Target, general stress protein CsbD from Flavobacteriaceae (possibly one domain of it): MENRNKQASELFKVQGDWGKQSKALQEKYPSLTSEDVKFEAGKEADLFKRLETRLEKNRNEVIGILKTTHQACS

Starting antibody Fv: VH: QVQLVQSGAEVKKPGASVKVSCKAFGYTFTDYNIHWVRQAPGQGLEWVGWINPNSGYARYAQKFQGRVTMTRDTSISTAYMELSRLRSDDTAVYYCARVNVGLVLSLDSWGQGTMVTVSS VL: DIQMTQSPSSVSASVGDRVTIACQASQYVGNFLNWYQQRPGKAPQLLIYKASSLHSGVPSRFSGSGSGTDFTLTINSLQPEDFATYYCQQHYGTERTFGGGTKLEIK

The predicted pose of the binder on its target:
């Protein structure tokens, strides 16, 4: 269901060097632990939920942060 | 220095609403979420919710969902908590507190508290 | 919802004593645990964050330890200003929850 017309989890997929991206996230947001930024392919929704909780931000803000981080690390 | 100053004590009847204010000093208001915590007389602390003052997005404890609204006015660096359909067990001191992301989301600065009394 | 259980609910101690306060979470909270001190008639104040890190200005006689579900606040060489109520608080979940508090009284 990778090609499904789904909500934010379908519209944003983790791409590129997640090692570099997760490190950049932790540098900018000290409250994020290594556990918070762990990612498994296809489990973007779980990552979003952890970031929402840890950053006290809504889904749209979290996805925006991830897009910005990906772009900065490309 | 960081300071949160809250509005004065309120006395309300059951069924009314109350709106408590929390004015921030000494930091950039929109950079830090504001949490609300209450304490009934002689009791412990109870988390009510938080607001992101930059976006206006708020999240509430499930217990208060449907009765609490958190807002802010960024032009005067002030957060608000409104609690509706008050009942006697809403009698408490209501605190605002600033969360500090650099201190792993600890509540590093607290307002002085606002006593809200709900009585017939 | 994550329940926080503090023990004891109160403790009576003398200046110079060592006091230990326990906090137990009903499920895993990692090190997302804070300790707050509340003096009578005052707002709570941050004491310890991330289970064991002292907030700025907090005396070194305070220490926190633990992770996961079991946490301890220790006060070495109790001082007169330490008589207060102490609360643990987790923020691992989406809702923050506090322990019931431990009132530290002078003997």
């Amino acid at each position: 269901m990778e090609n499904r017309n789904k909500q934010a989890s379908e519209l944003f997929k983790v791409q590129g060097d997640w090692g570099k991206q997760s490190k950049a996230l932790q540098e900018k947001y000290p409250s994020l632990t290594s556990e918070d930024v762990k990612f498994e392919a296809g489990k973007e929704a779980d990552l979003f939920k952890r970031l929402e909780t840890r950053l006290e931000k809504n889904r749209n803000e979290v996805i925006g942060i991830l897009k910005t981080t990906h772009q900065a690390c490309s | 220095q960081v300071q949160l100053v809250q509005s004065g004590a309120e006395v309300k009847k059951p069924g009314a609403s109350v709106k408590v204010s929390c004015k921030a000093f000494g930091y950039t208001f929109t950079d830090y979420n504001i949490h609300w915590v209450r304490q009934a007389p002689g009791q412990g602390l109870e988390w009510v919710g938080w607001i992101n003052p930059n976006s206006g997005y708020a999240r509430y404890a499930q217990k208060f969902q449907g009765r609490v609204t958190m807002t802010r006015d960024t032009s005067i660096s002030t957060a608000y908590m409104e609690l509706s359909r008050l009942r006697s067990d809403d009698t408490a001191v209501y605190y605002c507190a600033r969360v500090n992301v650099g201190l792993v989301l600890s509540l590093d600065s607290w307002g002085q508290g606002t006593m809200v009394t709900v009585s017939s | 919802d994550i329940q926080m259980t503090q023990s004891p609910s109160s403790v009576s101690a003398s200046v110079g004593d060592r006091v230990t306060i326990a906090c137990q979470a009903s499920q895993y909270v990692g090190n997302f645990l804070n300790w707050y001190q509340q003096r009578p008639g005052k707002a709570p104040q941050l004491l310890i964050y991330k289970a064991s890190s002292l907030h700025s200005g907090v005396p070194s006689r305070f220490s926190g330890s633990g992770s996961g579900t079991d946490f301890t606040l220790t006060i070495n060489s109790l001082q007169p200003e330490d008589f207060a109520t102490y609360y643990c608080q987790q923020h691992y979940g989406t809702e923050r929850t506090f322990g019931g508090g431990t009132k530290l009284e002078i003997k």

The site centres on a target loop containing Glu56, Lys57 and Asn58, flanked by Arg54 and Glu61 in helices, with Pro30, Ser31 and Thr33 in a second loop. Residues are numbered sequentially along each chain, not by an antibody scheme. All structures and outcomes below are computed, so each change in binding is a prediction rather than a measurement.

In the starting design, several antibody residues surround target Glu56. Heavy-chain Asn33 and His35 hydrogen-bond to it, heavy-chain Trp50 lies against it, and light-chain Arg96 forms a salt bridge with it. Target Arg54 meets light-chain Phe32 and the backbone of light-chain His91 and Tyr92, while target Glu61 hydrogen-bonds to heavy-chain Asn52. Each mutant is made from the current lead and compared with it, beginning with this design.

Heavy-chain N33W with light-chain Y92E is less likely to bind, by the model. Asn33, in CDR-H1, hydrogen-bonds to both the backbone and side chain of target Glu56, a fit that a bulky indole probably cannot copy. Tyr92, in CDR-L3, binds target Arg54 through its backbone. The mutant cannot be placed reliably on the target, so its contacts are unknown and neither mutation can be singled out.

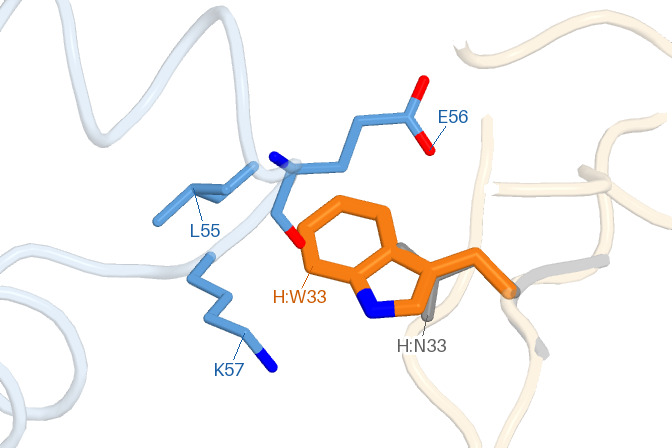
Heavy-chain N33W, laid onto the earlier design's pose, with the old side chain in gray, the new one in orange and target Leu55, Glu56 and Lys57 in blue. These views use one predicted model apiece and draw its polar contacts as dashes; the discussion ignores those that don't recur across predictions.

Heavy-chain N33Y and V101N together are predicted to destabilize the complex. An aromatic ring again replaces the small amide beside target Glu56, while Val101 in CDR-H3, which only grazes target Pro30 and Ser31, becomes polar. No dependable binding geometry emerges. Losing Asn33 is a plausible cause, though the second mutation may contribute.

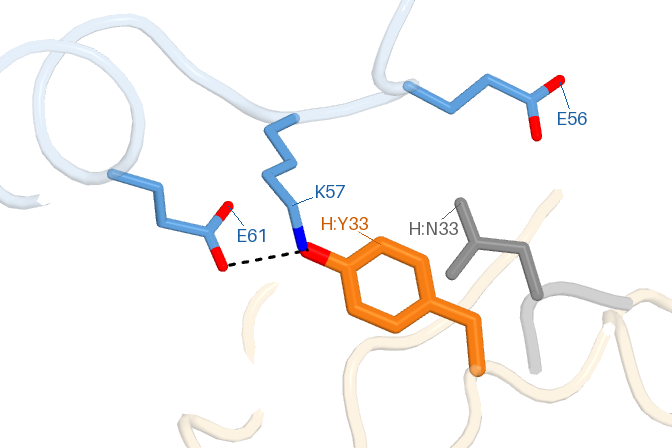
Heavy-chain N33Y with target Glu56, Lys57 and Glu61.

With heavy-chain Y57K, predicted affinity decreases. The ring of Tyr57, in CDR-H2, rests against target Asn58. The mutant's position on the target is uncertain, but a flexible, charged lysine is presumably a poor substitute for that flat surface.

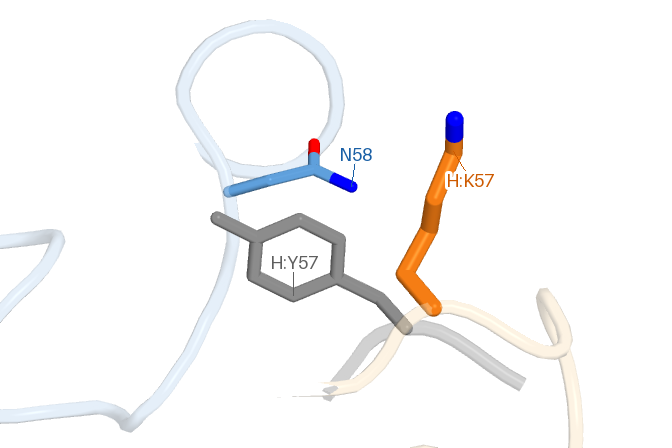
Heavy-chain Y57K beside target Asn58.

Heavy-chain N33K on its own is expected to hurt. Lysine could in principle pair with target Glu56, yet the model finds no convincing arrangement of the complex. Like tryptophan and tyrosine, lysine is much longer than asparagine, which suggests that size and hydrogen-bond geometry matter more here than complementary charge.

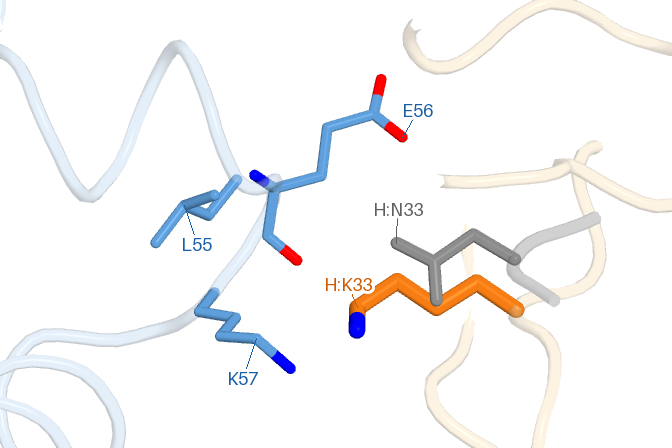
Heavy-chain N33K with target Leu55, Glu56 and Lys57.

The heavy-chain W50P mutant is less likely to bind, by the model. Trp50, in CDR-H2, provides a broad wall against target Glu56. Proline removes most of that surface and may also distort the strand, although the modelled complex is too uncertain to show either consequence.

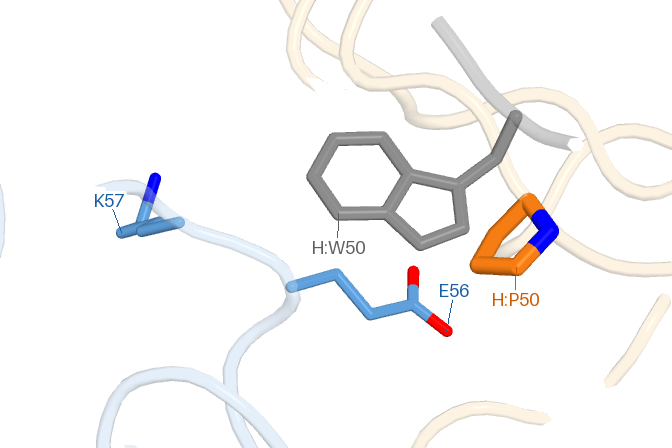
Heavy-chain W50P near target Glu56 and Lys57.

Heavy-chain V101Y leaves predicted affinity about the same. Where valine grazes target Pro30 and Ser31, tyrosine brushes Pro30, Leu55, Glu56 and Lys57 without settling against any of them. There appears to be room for a ring in this version of CDR-H3 but little to gain from it, and valine stays.

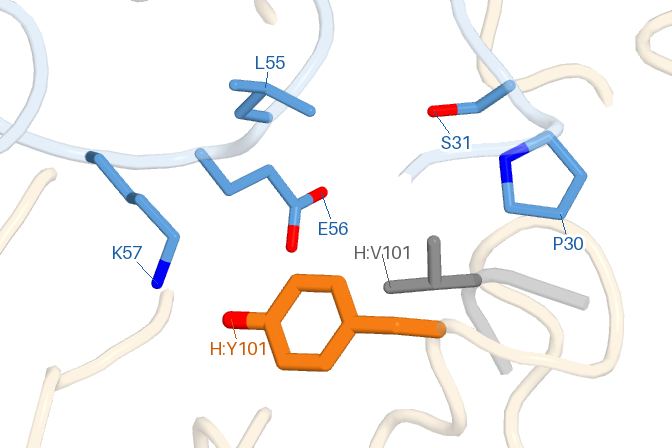
Heavy-chain V101Y among target Pro30, Ser31, Leu55, Glu56 and Lys57.

Combining heavy-chain V101I with light-chain T94L is predicted to destabilize the complex. Both original residues make only light contact, Val101 with target Pro30 and Ser31, and Thr94 of CDR-L3 with target Thr53. The mutant has no trustworthy placement, and these marginal contacts do not explain the loss.

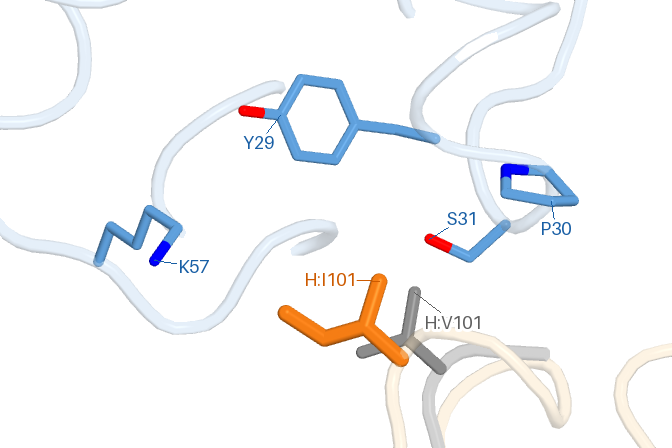
Heavy-chain V101I with target Tyr29, Pro30, Ser31 and Lys57.

For heavy-chain H35K plus Y57Q, predicted affinity decreases. The pair replaces the CDR-H1 histidine that hydrogen-bonds to target Glu56 and the ring that lies on target Asn58. The new contacts cannot be assigned with confidence, and either loss could be responsible. The starting design is still the current lead.

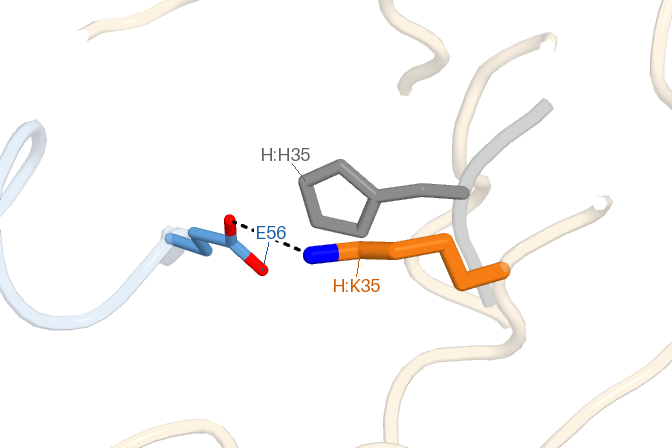
Heavy-chain H35K beside target Glu56.

Heavy-chain S55K with light-chain N31I is more likely to bind, by the model. Lys55 in CDR-H2 only skims target Glu61, as serine does, and position 31 in CDR-L1 has no steady target contact before or after. The visible gain is at heavy-chain Tyr57, which now lies against target Lys57 and hydrogen-bonds to Glu61 and the backbone of Asn58. The benefit may therefore be indirect, and it cannot be assigned to one mutation. Both enter the current lead.

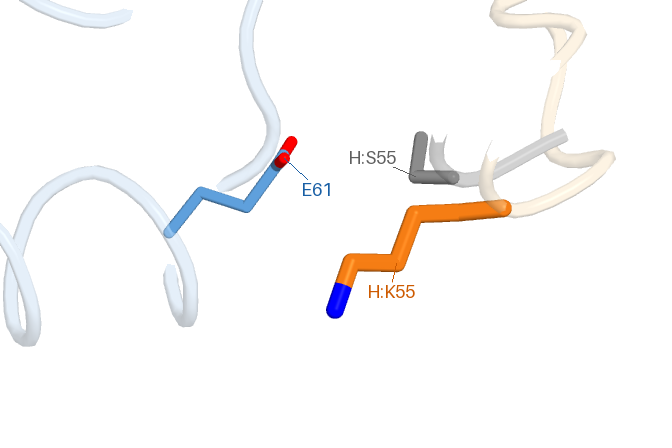
Heavy-chain S55K beside target Glu61.

Heavy-chain L105P is predicted to stabilize the complex and is carried forward. Leu105, in CDR-H3, contacts target Arg54 and Glu56, whereas proline sits against Ser31. Heavy-chain Val101 gains a backbone hydrogen bond to target Ser31 and packing against Arg54, and heavy-chain Lys55 closes on target Glu61. In exchange, packing is lost between heavy-chain Val104 and target Ser31, light-chain Tyr92 and target Arg54, and light-chain Thr94 and target Thr53. Proline restricts the backbone and may favor a loop shape that seats Val101 better.

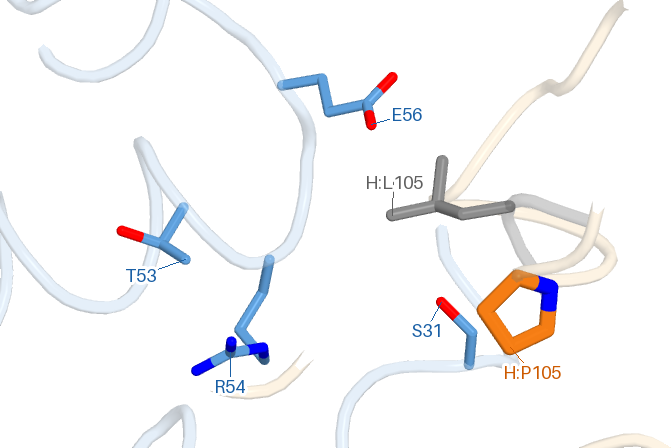
Heavy-chain L105P with target Ser31, Thr53, Arg54 and Glu56.

Heavy-chain Y57L is expected to hurt. In the current lead, Tyr57 spans target Lys57, Asn58 and Glu61, hydrogen-bonding to Glu61 and the Asn58 backbone. Leucine keeps only the packing against Asn58. Light-chain Tyr92 regains its packing on target Arg54, but light-chain His91 loses its backbone hydrogen bond to that residue, and heavy-chain Lys55 no longer packs against target Glu61. Hydrophobicity alone does not seem to replace the reach and hydroxyl group of tyrosine.

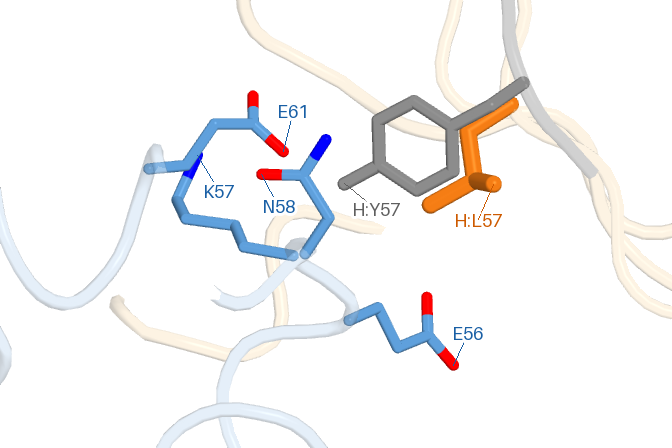
Heavy-chain Y57L with target Glu56, Lys57, Asn58 and Glu61.

When heavy-chain K55S restores the original serine, predicted affinity increases. Lysine lies against target Glu61 without forming a salt bridge, whereas serine now hydrogen-bonds to it. Heavy-chain Leu103 also gains packing against target Pro30, as does light-chain Tyr92 against target Arg54. In this background, a short hydroxyl side chain appears to suit the carboxylate better than a long cationic one. This mutant, which retains light-chain N31I and heavy-chain L105P, becomes the current lead.

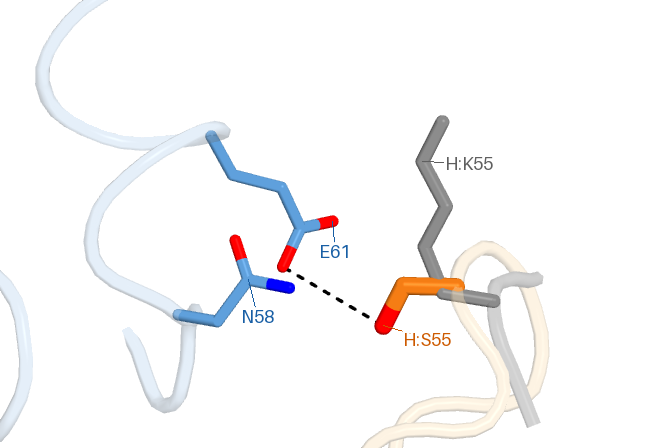
Heavy-chain K55S near target Asn58 and Glu61.

Heavy-chain Y32H with V101L is far less likely to bind, by the model. Position 32, in CDR-H1, has no steady target contact with either side chain. Val101, however, now nestles against target Arg54, Leu55 and Glu56 and hydrogen-bonds to Ser31 through its backbone, and leucine only grazes these residues. Heavy-chain Gly102 also loses a backbone hydrogen bond to target Ser31. In the light chain, Tyr92 loses packing on target Arg54 while Thr94 gains it on target Thr53. The pattern suggests that leucine unseats CDR-H3, but an indirect effect of Y32H cannot be excluded.

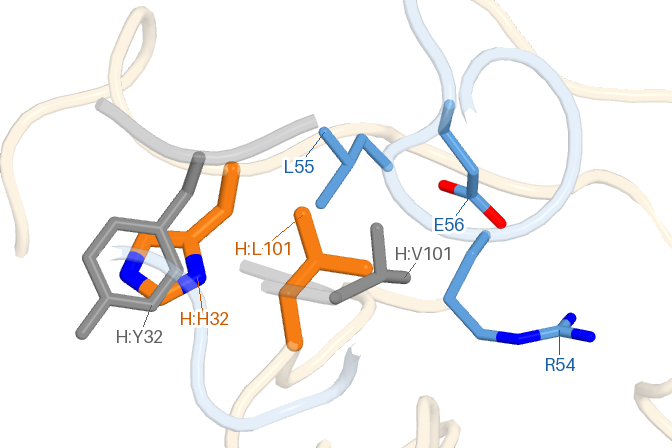
Heavy-chain V101L and Y32H with target Arg54, Leu55 and Glu56.

Heavy-chain W50R and L103H together are predicted to destabilize the complex greatly. Arg50 stays against target Glu56 and adds a salt bridge, His103 in CDR-H3 keeps the contact with target Pro30, and light-chain Tyr28 gains a hydrogen bond to target Glu35. However, both heavy-chain Val101 and light-chain Tyr92 lose their packing against target Arg54. Because light-chain Arg96 already pairs with Glu56, another arginine may crowd the site with positive charge. Histidine may also be a poorer partner than leucine for the nonpolar proline ring. The two effects cannot be separated.

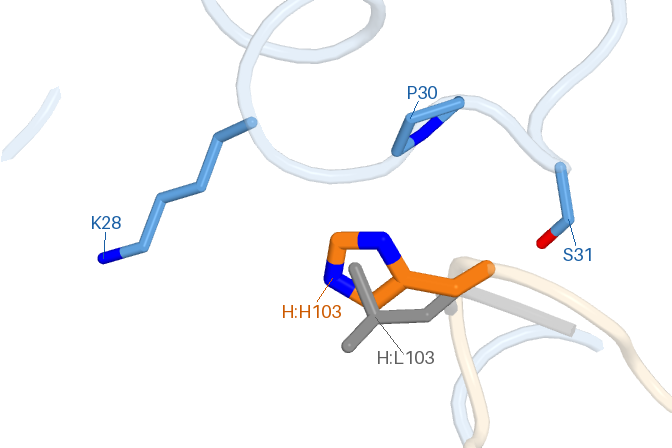
Heavy-chain L103H with target Lys28, Pro30 and Ser31.

Heavy-chain N54Q with light-chain H91T is expected to help, and both join the current lead. Asn54, in CDR-H2, is in marginal contact with target Glu61, and glutamine has no steady partner. His91, in CDR-L3, only skims target Arg54 by this stage, as does threonine. The contact gained lies elsewhere, a hydrogen bond from light-chain Tyr28 in CDR-L1 to target Glu35. The local contacts do not explain the improvement or show which mutation provides it.

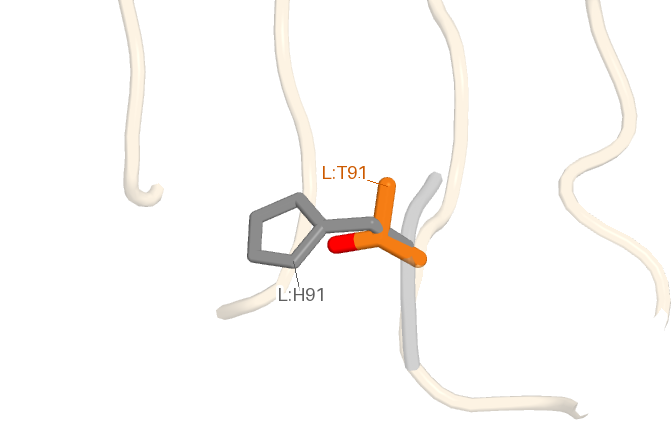
Light-chain H91T, with no target residue close enough to be drawn.

With light-chain Y92Q, predicted affinity decreases. Tyr92 both packs against target Arg54 and hydrogen-bonds to it through the backbone. Glutamine makes a hydrogen bond to Arg54 but lacks the packing, and the bond between light-chain Tyr28 and target Glu35 disappears. An aromatic surface seems to serve this arginine better than a polar contact alone.

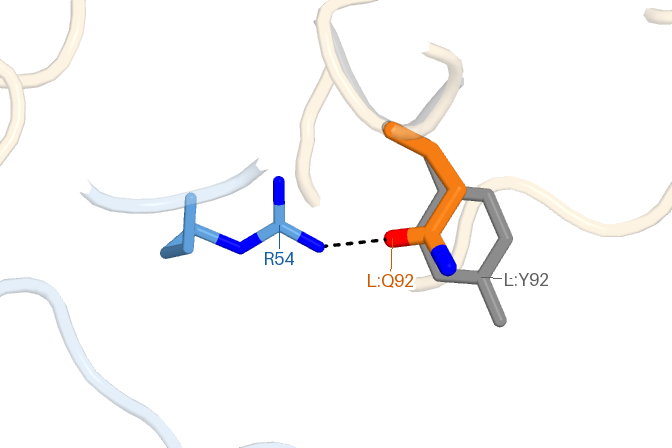
Light-chain Y92Q beside target Arg54.

Heavy-chain H35R plus Y57Q is expected to hurt severely. His35 touches and hydrogen-bonds to target Glu56, and Tyr57 rests on target Asn58. Without them, the model gives no reliable placement. Arginine, like lysine earlier, may be too long for the space beside Glu56, but both are tested only alongside Y57Q, at a position where other replacements are unfavorable on their own.

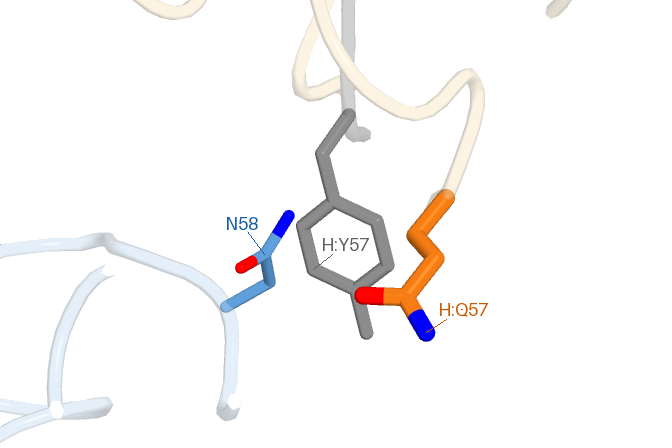
Heavy-chain Y57Q beside target Asn58.

The heavy-chain L103M mutant is about as likely to bind as the current lead, by the model. Methionine lies against target Pro30 just as leucine does, consistent with a contact that accepts nonpolar side chains of similar size. Leucine is retained.

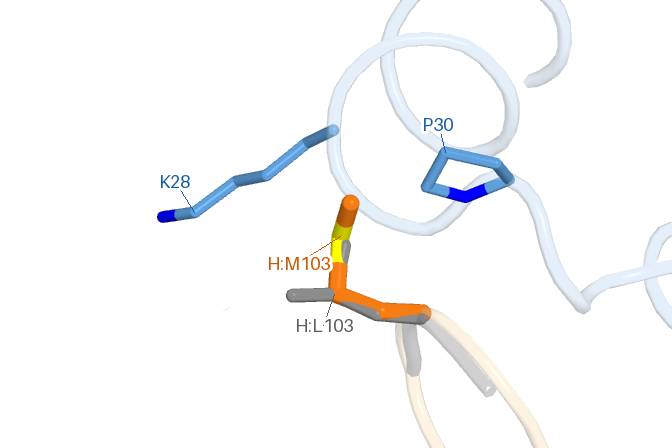
Heavy-chain L103M near target Lys28 and Pro30.

The best design overall differs from the start by heavy-chain N54Q and L105P and light-chain N31I and H91T. Its predicted affinity is far higher than that of the start, and its interface is modelled with moderate confidence.

Its sequence is: VH: QVQLVQSGAEVKKPGASVKVSCKAFGYTFTDYNIHWVRQAPGQGLEWVGWINPQSGYARYAQKFQGRVTMTRDTSISTAYMELSRLRSDDTAVYYCARVNVGLVPSLDSWGQGTMVTVSS VL: DIQMTQSPSSVSASVGDRVTIACQASQYVGIFLNWYQQRPGKAPQLLIYKASSLHSGVPSRFSGSGSGTDFTLTINSLQPEDFATYYCQQTYGTERTFGGGTKLEIK

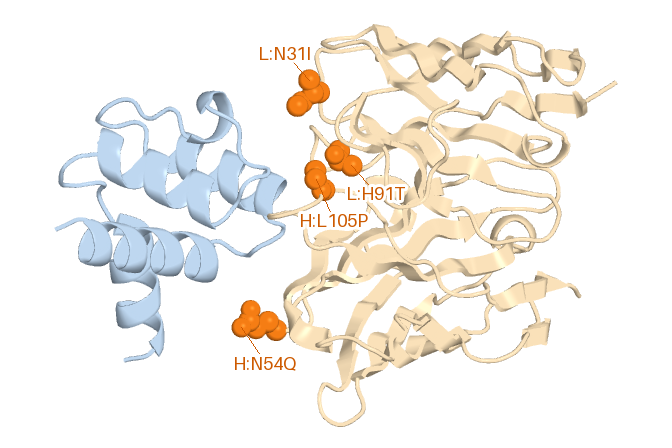
The whole final complex, with the target in pale blue, the antibody in pale orange and the side chains that differ from the start as orange spheres.

For this target, the predictions favor a close-fitting enclosure around Glu56. That means compact hydrogen-bonding groups at heavy-chain Asn33 and His35, an aromatic wall at heavy-chain Trp50, and a salt bridge from light-chain Arg96. Aromatic residues hold the flanks, with heavy-chain Tyr57 on target Asn58 and light-chain Phe32 and Tyr92 on target Arg54. The outlying acidic residues take neutral hydrogen-bond partners, namely heavy-chain Asn52 for target Glu61 and light-chain Tyr28 for target Glu35. At heavy-chain position 55, serine is preferred to lysine in the direct comparison.

In heavy-chain CDR-H3, the predictions favor proline at position 105, with the backbone of Val101 and Gly102 bonded to target Ser31. The valine side chain then fits against target Arg54, Leu55 and Glu56, and either leucine or methionine at position 103 covers target Pro30. The predictions argue against bulky or additional cationic residues around target Glu56, and against removing the rings of heavy-chain Trp50 and Tyr57 or light-chain Tyr92. Replacing heavy-chain Val101 once it is seated also looks risky, although that warning, like much of the evidence on crowding near Glu56, rests on paired mutations.